The starting design is a 115-residue nanobody that finds no well-defined position on its target, the multifunctional methyltransferase subunit TRM112-like protein. All structures and binding effects here are computed rather than measured, so they may be mistaken.

Target sequence: MKLLTHNMLTSKCMKGVTVGYPLKINAFDVKVSEVDFNPEFVSRIIPKLDWNVLYNAAESIGQVEDMPKSIVDDYENNTDFLKKVHRVLLEVEVINGELVCPETGRKFPISNGIPNMLLNEDEV

Starting design: QLQLVESGGGLVQAGGSMRLSCAASRNIAGDLTGWHRQAPGKQRELVAKIFLGATDYADSVKGRFTISRDNTKNTVYLQMNSLKVEDTAVYYCAAFDLEDGPDYWGQGTQVTVSS

Predicted starting complex, target first:
């Protein structure tokens, strides 16, 4: 699971859940792999992110490094910043672990980098 | 390249129901997909989104609208129940490839809710 994926996932569809975001990460196995850098894509995705959630997620799995706590001004022209975002969003991957609903503690497994967000009929 | 084509819009009475469809030209199972709307003189706003089975809704439509996806038909649906005059807008299907894609938008479908 990439941290971009984590930023977009909620458990709000669960029965009785009002605050299903962010999901807590319990990472069992983390891999960092090289992904081709696309500054236009990174620039476009930054406004779609909850930055605080991304920062805290990266910190919780020991991958925050030198990432700024806030989005820098004029980030579209700041290649060094865009490369830091690219690494954290796309190159860091939770291979095995679990996502946890912050309200109910419901666990969603991550296996081979793929989160399973499927719910039973009685959970919706 | 991804093409999105909306259908199912039209005129409906307040309290009525309508289902919008968005047909995609490729498999969209890995995409963040959703519905936005734009009322006359207003900014485009998110209505509903779906990603990997996880759904989210604007507060104004919670409990009335349901987003779903049929991956075998490459189609995203918006089921709209208990429609209000305030739901009158052009509804746009959108998709975002989280792997390195641009944003994709349909041409929109008009929904008009009459009192």
């Amino acid at each position: 699971m990439k941290l971009l994926t984590h930023n977009m996932l909620t458990s709000k569809c669960m029965k009785g859940v009002t605050v299903g975001y962010p999901l807590k990460i319990n990472a069992f196995d983390v891999k960092v792999s090289e992904v081709d850098f696309n500054p236009e894509f990174v620039s476009r995705i930054i406004p779609k992110l909850d930055w605080n959630v991304l920062y805290n997620a990266a910190e919780s799995i020991g991958q925050v490094e030198d990432m700024p706590k806030s989005i820098v001004d004029d980030y579209e022209n700041n290649t060094d910043f865009l490369k830091k975002v690219h690494r954290v969003l796309l190159e860091v991957e939770v291979i095995n672990g679990e996502l946890v609903c912050p309200e109910t503690g419901r666990k969603f497994p991550i296996s081979n980098g793929i989160p399973n967000m499927l719910l039973n009929e009685d959970e919706v | 390249q991804l093409q999105l084509v909306e259908s199912g819009g039209g005129l409906v009475q307040a309290g009525g129901s309508m289902r919008l469809s968005c047909a995609a030209s490729r498999n969209i199972a890995g995409d963040l997909t959703g519905w936005h709307r734009q009322a006359p003189g207003k900014q485009r706003e998110l209505v509903a989104k779906i990603f990997l089975g996880a759904t989210d809704y604007a507060d104004s439509v919670k409990g009335r609208f349901t987003i779903s996806r049929d991956n075998t038909k490459n189609t995203v649906y918006l089921q709209m129940n208990s429609l209000k005059v305030e739901d009158t807008a052009v509804y746009y299907c959108a998709a975002f490839d989280l792997e390195d894609g641009p944003d994709y938008w349909g041409q929109g479908t008009q929904v008009t809710v009459s009192s």

Numbering runs sequentially along each chain and follows no antibody scheme. Every replacement is in the binder, and each mutant is built on and compared with the baseline, the best design so far.

## Mutant 1: A54V+E99Y

A54 lies in CDR2 and E99 in CDR3, and neither has contacts that can be assigned. For binding the target, A54V+E99Y is predicted to be detrimental. The binder's placement stays uncertain, so contacts cannot explain the loss.

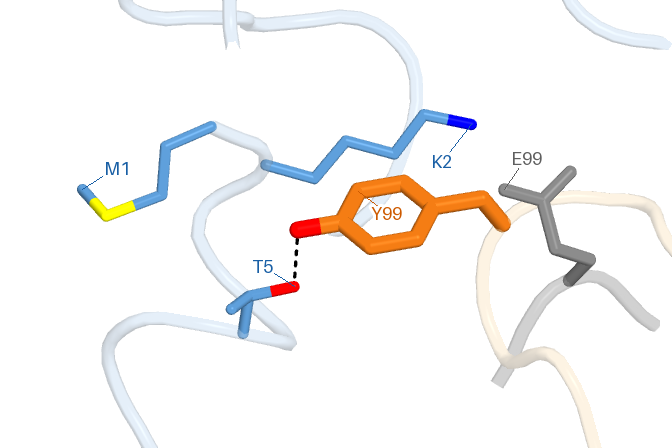
E99Y is shown with target M1, K2 and T5, with the old side chain gray, the new one orange and target residues blue. In every panel, a dashed line is a polar contact in that particular model; the discussion ignores those that don't recur across predictions.

## Mutant 2: D100V+D103R

Two CDR3 aspartates, their partners unknown, become a hydrophobic valine and a positive arginine. As modelled, D100V+D103R renders the binder less sticky toward the target. There is still no reliable complex, and the two effects cannot be separated.

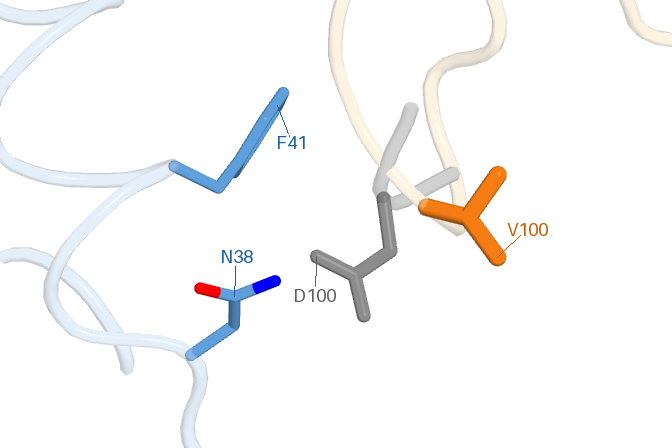
D100V is shown with target N38 and F41.

## Mutant 3: T55L

T55, a small polar CDR2 residue with no assignable partner, becomes leucine. The T55L mutant is predicted to be a stronger binder than the baseline. The binder now settles into place, with L55 against target C13, plausibly because leucine suits the fairly nonpolar cysteine. T55L is carried forward.

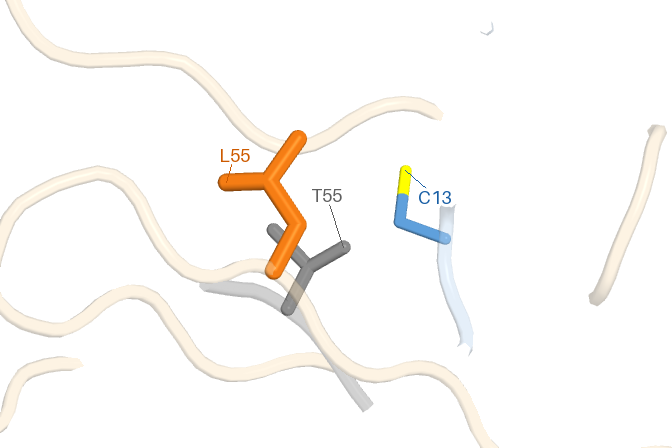
T55L is shown with target C13.

## Mutant 4: G53Y

G53 in CDR2, which only grazes target M117 and L118, becomes tyrosine. The expectation is that G53Y greatly weakens binding. The defined placement is lost, perhaps because the ring is hard to accommodate or the loop relies on glycine's flexibility.

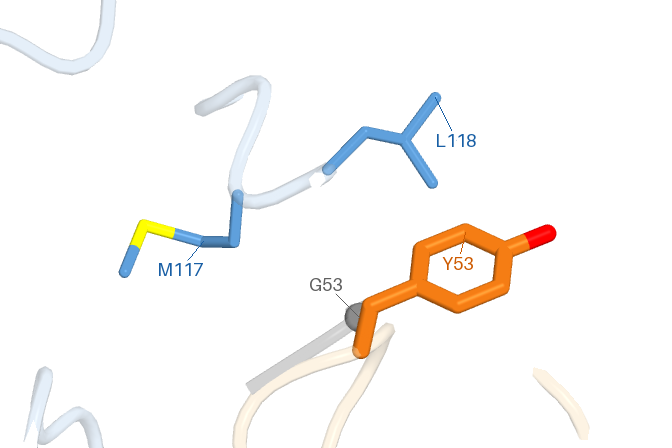
G53Y is shown with target M117 and L118.

## Mutant 5: F51I+L98Y

F51 in CDR2 rests against target T5, M8 and L9, and L98 in CDR3 against target L4. With F51I+L98Y, the binder is expected to bind less strongly. No dependable complex emerges. Either replacement could disturb the fit against this largely hydrophobic stretch.

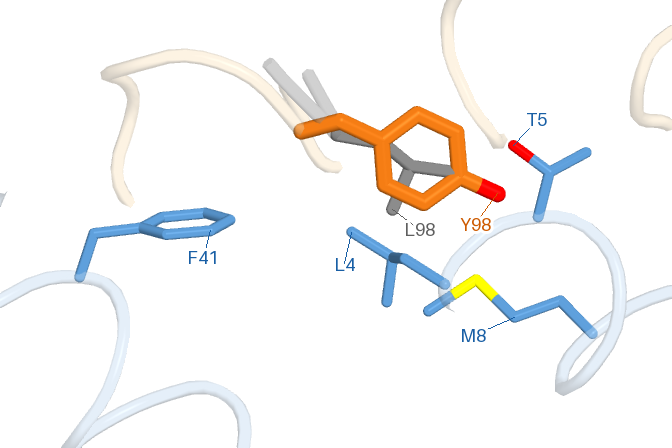
L98Y is shown with target L4, T5, M8 and F41.

## Mutant 6: G53T

Small, polar threonine replaces G53, which lightly touches target M117 and L118. In the G53T mutant, the computed association is weaker than in the baseline. The placement becomes uncertain, leaving no contacts to explain why.

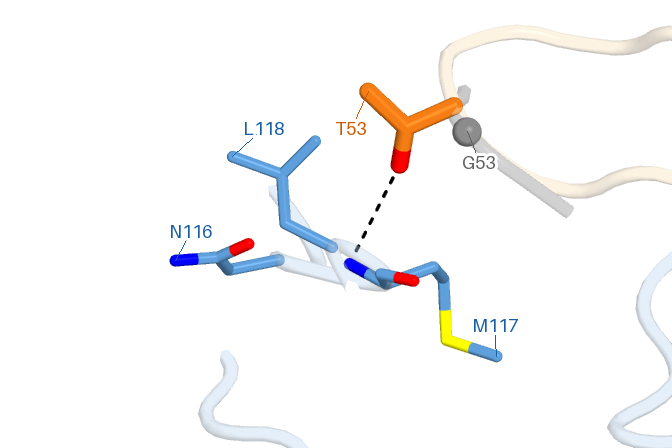
G53T is shown with target N116, M117 and L118.

## Mutant 7: L52P

L52 in CDR2 leans on target P115 and shares a backbone hydrogen bond with target M117. As far as binding goes, L52P is predicted to be highly detrimental. The binder no longer has a clear position. Proline lacks an amide hydrogen and restricts the backbone, so it may break that pairing or distort the loop.

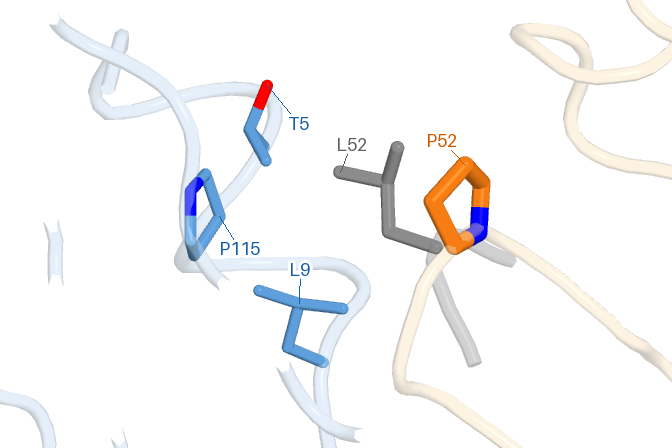
L52P is laid onto the earlier design's pose, with target T5, L9 and P115.

## Mutant 8: G53I

Isoleucine takes the place of G53, at the edge of target M117 and L118. In the prediction, G53I makes the binder far less sticky. Its position is unresolved. A branched, wholly nonpolar side chain may strain the loop without offering a hydrogen bond in return.

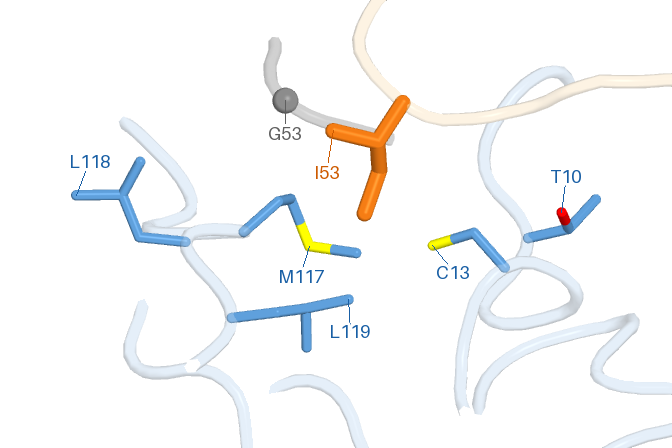
G53I is shown with target T10, C13, M117, L118 and L119.

## Mutant 9: G53V

Valine, a carbon smaller than isoleucine, replaces the same glycine beside target M117 and L118. The G53V mutant is computed to be a weaker binder than the baseline. It too lacks a settled position, though the milder loss than with isoleucine may reflect less crowding.

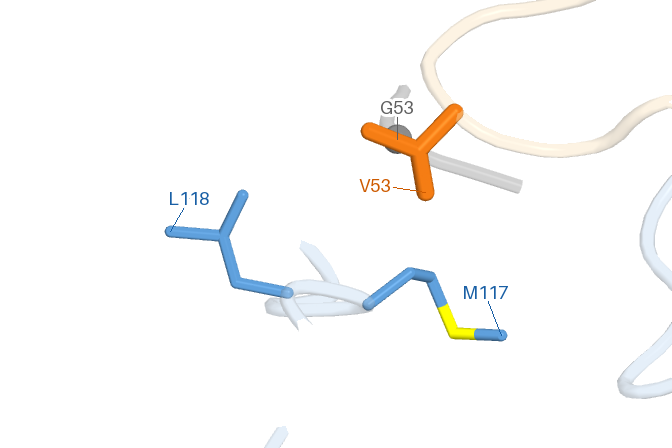
G53V is shown with target M117 and L118.

## Mutant 10: F51L

F51, lying against target T5, M8 and L9, becomes leucine. The prediction is that F51L greatly strengthens binding. L51 keeps target M8 and L9 but leaves T5, and binder K62 loses its hydrogen bond to the backbone of target K12. Since the gain comes despite lost contacts, leucine probably fits this hydrophobic patch more comfortably than the ring does. F51L joins T55L in the baseline.

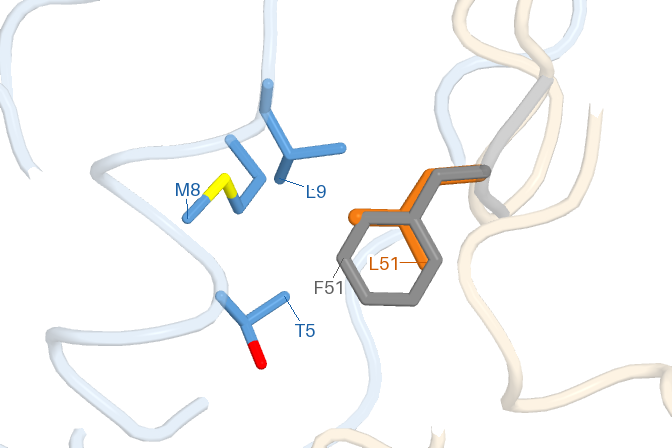
F51L is shown with target T5, M8 and L9.

## Mutant 11: G53T

Threonine is tried on the new baseline, where G53 still just brushes target M117 and L118. Given G53T, the binder is predicted to bind less strongly. T53 hydrogen bonds to the backbone of target M117 and meets L118. Target K12 gains a salt bridge with binder D59 and a hydrogen bond from binder K62 to its backbone. However, binder L52 loses its backbone bond to target M117, a cost that may outweigh those gains here.

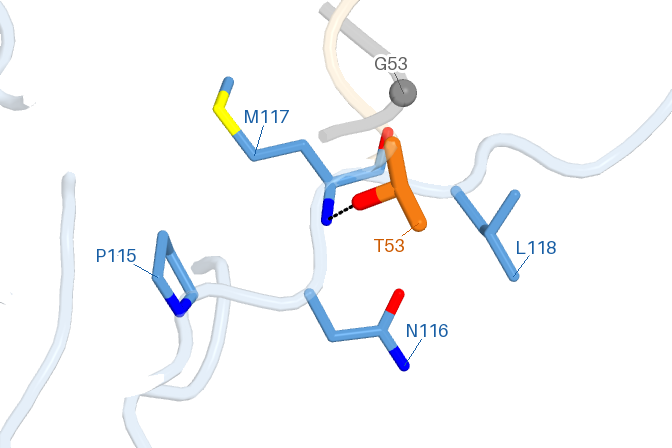
G53T is shown with target P115, N116, M117 and L118.

## Mutant 12: L32D

L32 in CDR1, which sits against target M8, becomes aspartate. In the L32D mutant, the modelled hold on the target is weaker than in the baseline. D32 hardly reaches M8, while binder D56 gains a salt bridge with target K12. Trading a hydrophobic contact for a charge beside methionine likely costs more than that bridge returns.

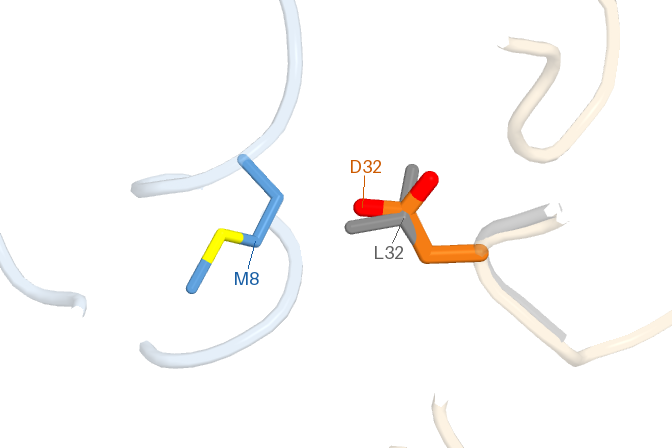
L32D is shown with target M8.

## Mutant 13: G53W

G53, in glancing contact with target M117 and L118, becomes tryptophan. In terms of computed binding, G53W is detrimental. W53 lies against target L118, but the backbone bond between binder L52 and target M117 disappears. The added packing apparently does not make up for disturbing the loop.

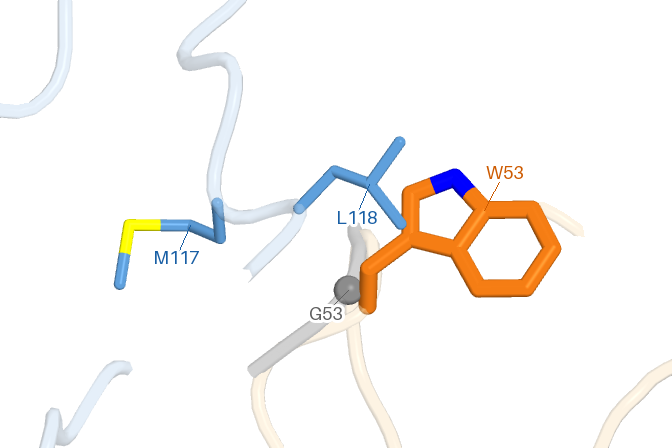
G53W is shown with target M117 and L118.

## Mutant 14: A54M+D100T

A54 touches target M117, while D100 contacts target N38 and hydrogen bonds to it. As modelled, A54M+D100T renders the binder stickier toward the target. M54 reaches target L9 and T10 as well as M117, and T100 only skims N38. Binder L51 loses its packing with target M8, as does binder F96 with target K48. Flexible methionine filling a largely hydrophobic space is a plausible cause, though neither replacement is tested alone. Both enter the baseline.

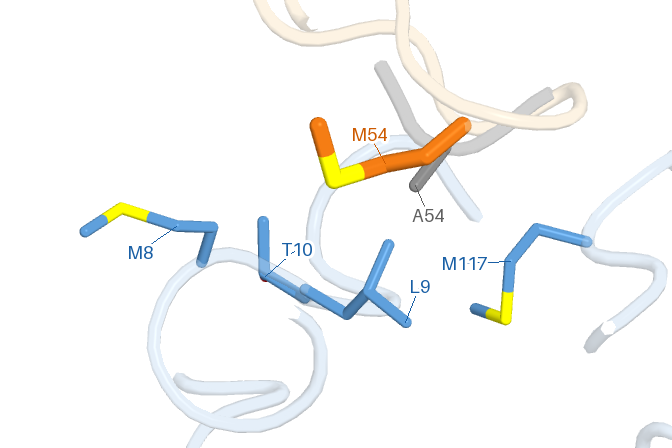
A54M is shown with target M8, L9, T10 and M117.

## Mutant 15: F96Q

F96 in CDR3, now in only faint contact with target K48, becomes glutamine. The F96Q mutant is predicted to be a much weaker binder than the baseline. No reliable placement remains. So faint a contact does not explain the loss, but the ring may support CDR3 or cover nearby hydrophobic surface.

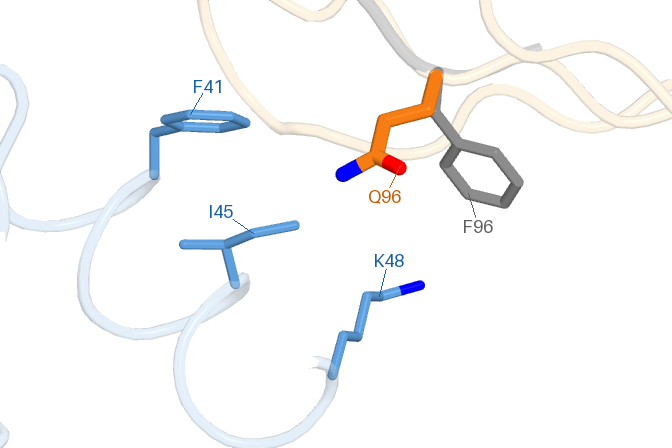
F96Q is laid onto the earlier design's pose, with target F41, I45 and K48.

## Mutant 16: G53T

G53, now next to binder M54 and still grazing target M117 and L118, again becomes threonine. The expectation is that G53T strengthens binding. T53 hydrogen bonds to the backbone of target M117 and nestles against both M117 and L118. Binder K62 regains its bond to the backbone of target K12, while binder L52 loses its backbone bond to M117.

The packing against M117 is absent in mutant 11. Neighbouring M54 may seat the loop so that the exchange of hydrogen bonds pays, although T100 also distinguishes this background. G53T is kept.

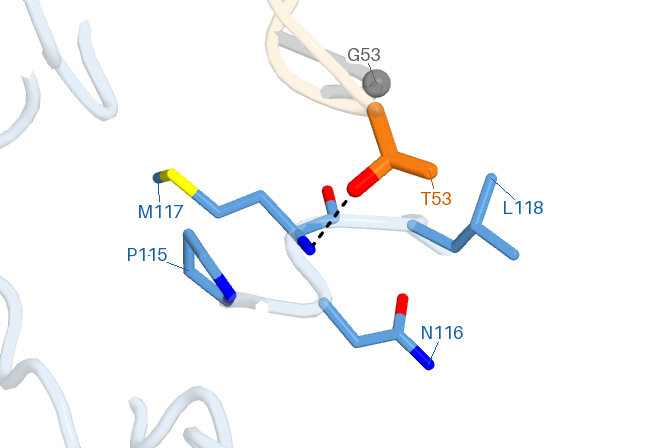
G53T is shown with target P115, N116, M117 and L118.

## Mutant 17: M54F+L55F

M54 contacts target L9, T10 and M117, and L55 by now only brushes target C13. With M54F+L55F, the binder is expected to bind less strongly. F54 touches target L9, L23, L99, F108, P115, N116 and M117, and F55 meets target C13 and M117. Binder T53 gains a hydrogen bond to target N116 but loses its packing with L118. Despite the wider contact, the two rings may push the loop out of its better fit.

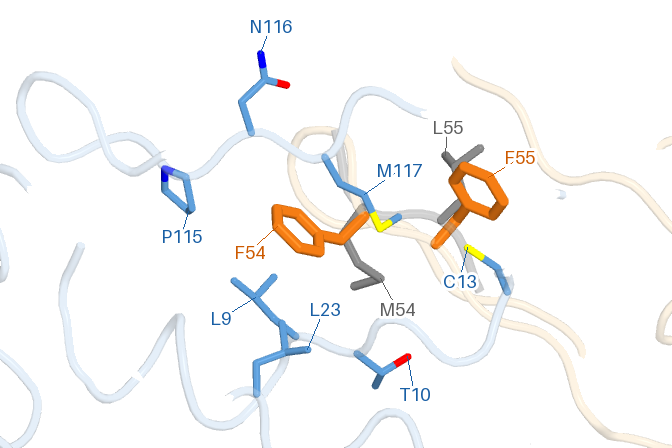
M54F+L55F is shown with target L9, T10, C13, L23, P115, N116 and M117.

## Mutant 18: M54V+L98I

M54 spans target L9, T10 and M117, and L98 rests on target L4. In the M54V+L98I mutant, the predicted association is far weaker than in the baseline. The complex becomes ill-defined. Valine lacks methionine's reach, and both new residues branch close to the backbone, so either could spoil the fit.

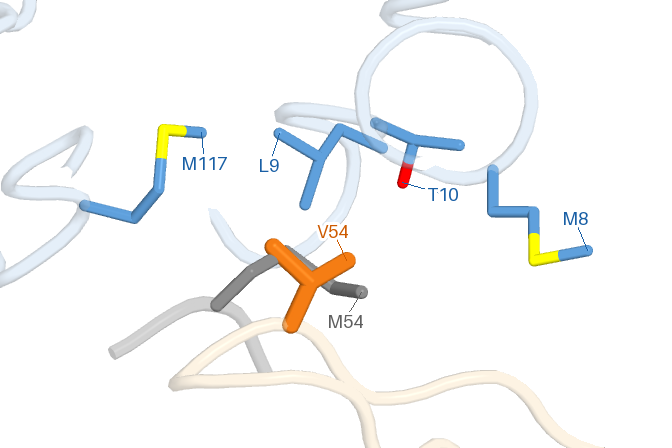
M54V is shown with target M8, L9, T10 and M117.

## Mutant 19: L51F

L51, in contact with target L9, reverts to phenylalanine. For binding the target, L51F is computed to be highly detrimental. The binder loses its defined position. Together with mutant 10, this suggests that the ring is too bulky or rigid for the site.

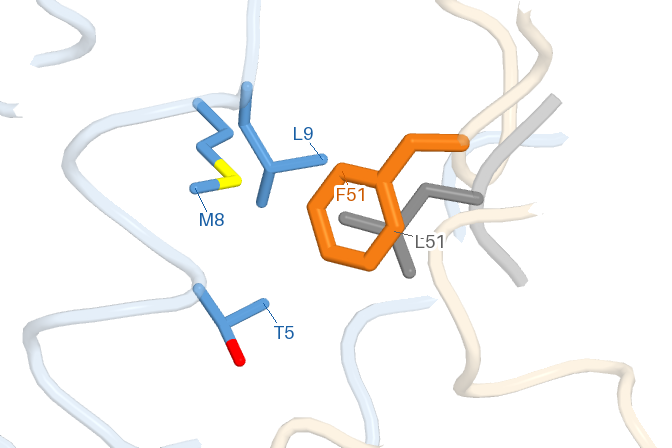
L51F is shown with target T5, M8 and L9.

## The final design

The best design is mutant 16, carrying F51L+G53T+A54M+T55L+D100T. It is predicted to bind far better than the start, through a well-defined interface.

Final sequence: QLQLVESGGGLVQAGGSMRLSCAASRNIAGDLTGWHRQAPGKQRELVAKILLTMLDYADSVKGRFTISRDNTKNTVYLQMNSLKVEDTAVYYCAAFDLETGPDYWGQGTQVTVSS

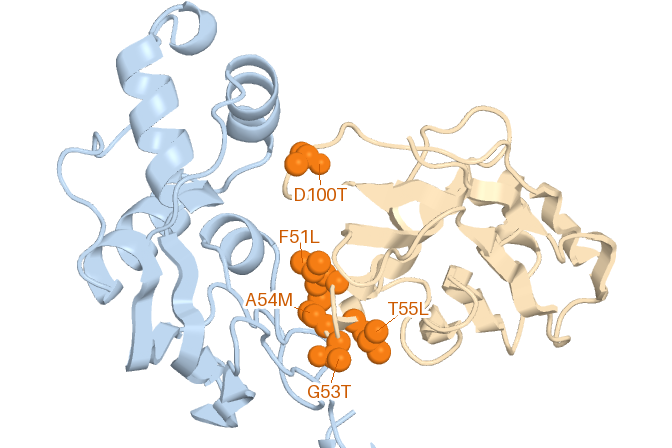
The whole final complex is shown with the target pale blue, the binder pale orange and side chains that differ from the start as orange spheres.

## What this target wants

The predictions favor a mostly hydrophobic CDR2 with medium-sized side chains laid against the target's loops. Binder L51 meets target L9, L52 meets P115, and the long, flexible M54 spans L9, T10 and M117. Leucine is preferred to threonine at binder position 55, near target C13. Threonine at binder position 53 bonds to the target backbone, but helps only once A54M+D100T is present.

CDR3 covers the target's helices with an aromatic F96 on target F41 and I45, an aliphatic L98 on L4, and an acidic D103 paired with K48. Binder D56 and Y57 touch target T10 and C13 respectively, and framework D59 and K62 engage target K12, though these four positions are never varied.

The predictions disfavor phenylalanine at binder position 51, proline at 52, aromatic or branched nonpolar residues at 53, aspartate at 32 and glutamine at 96. Valine or phenylalanine at 54 and replacements at 98 or 103 also lose, but are tested only in pairs. Overall, the predictions reward fit over added contacts, and a replacement that loses on one baseline can merit another try after its neighbours change.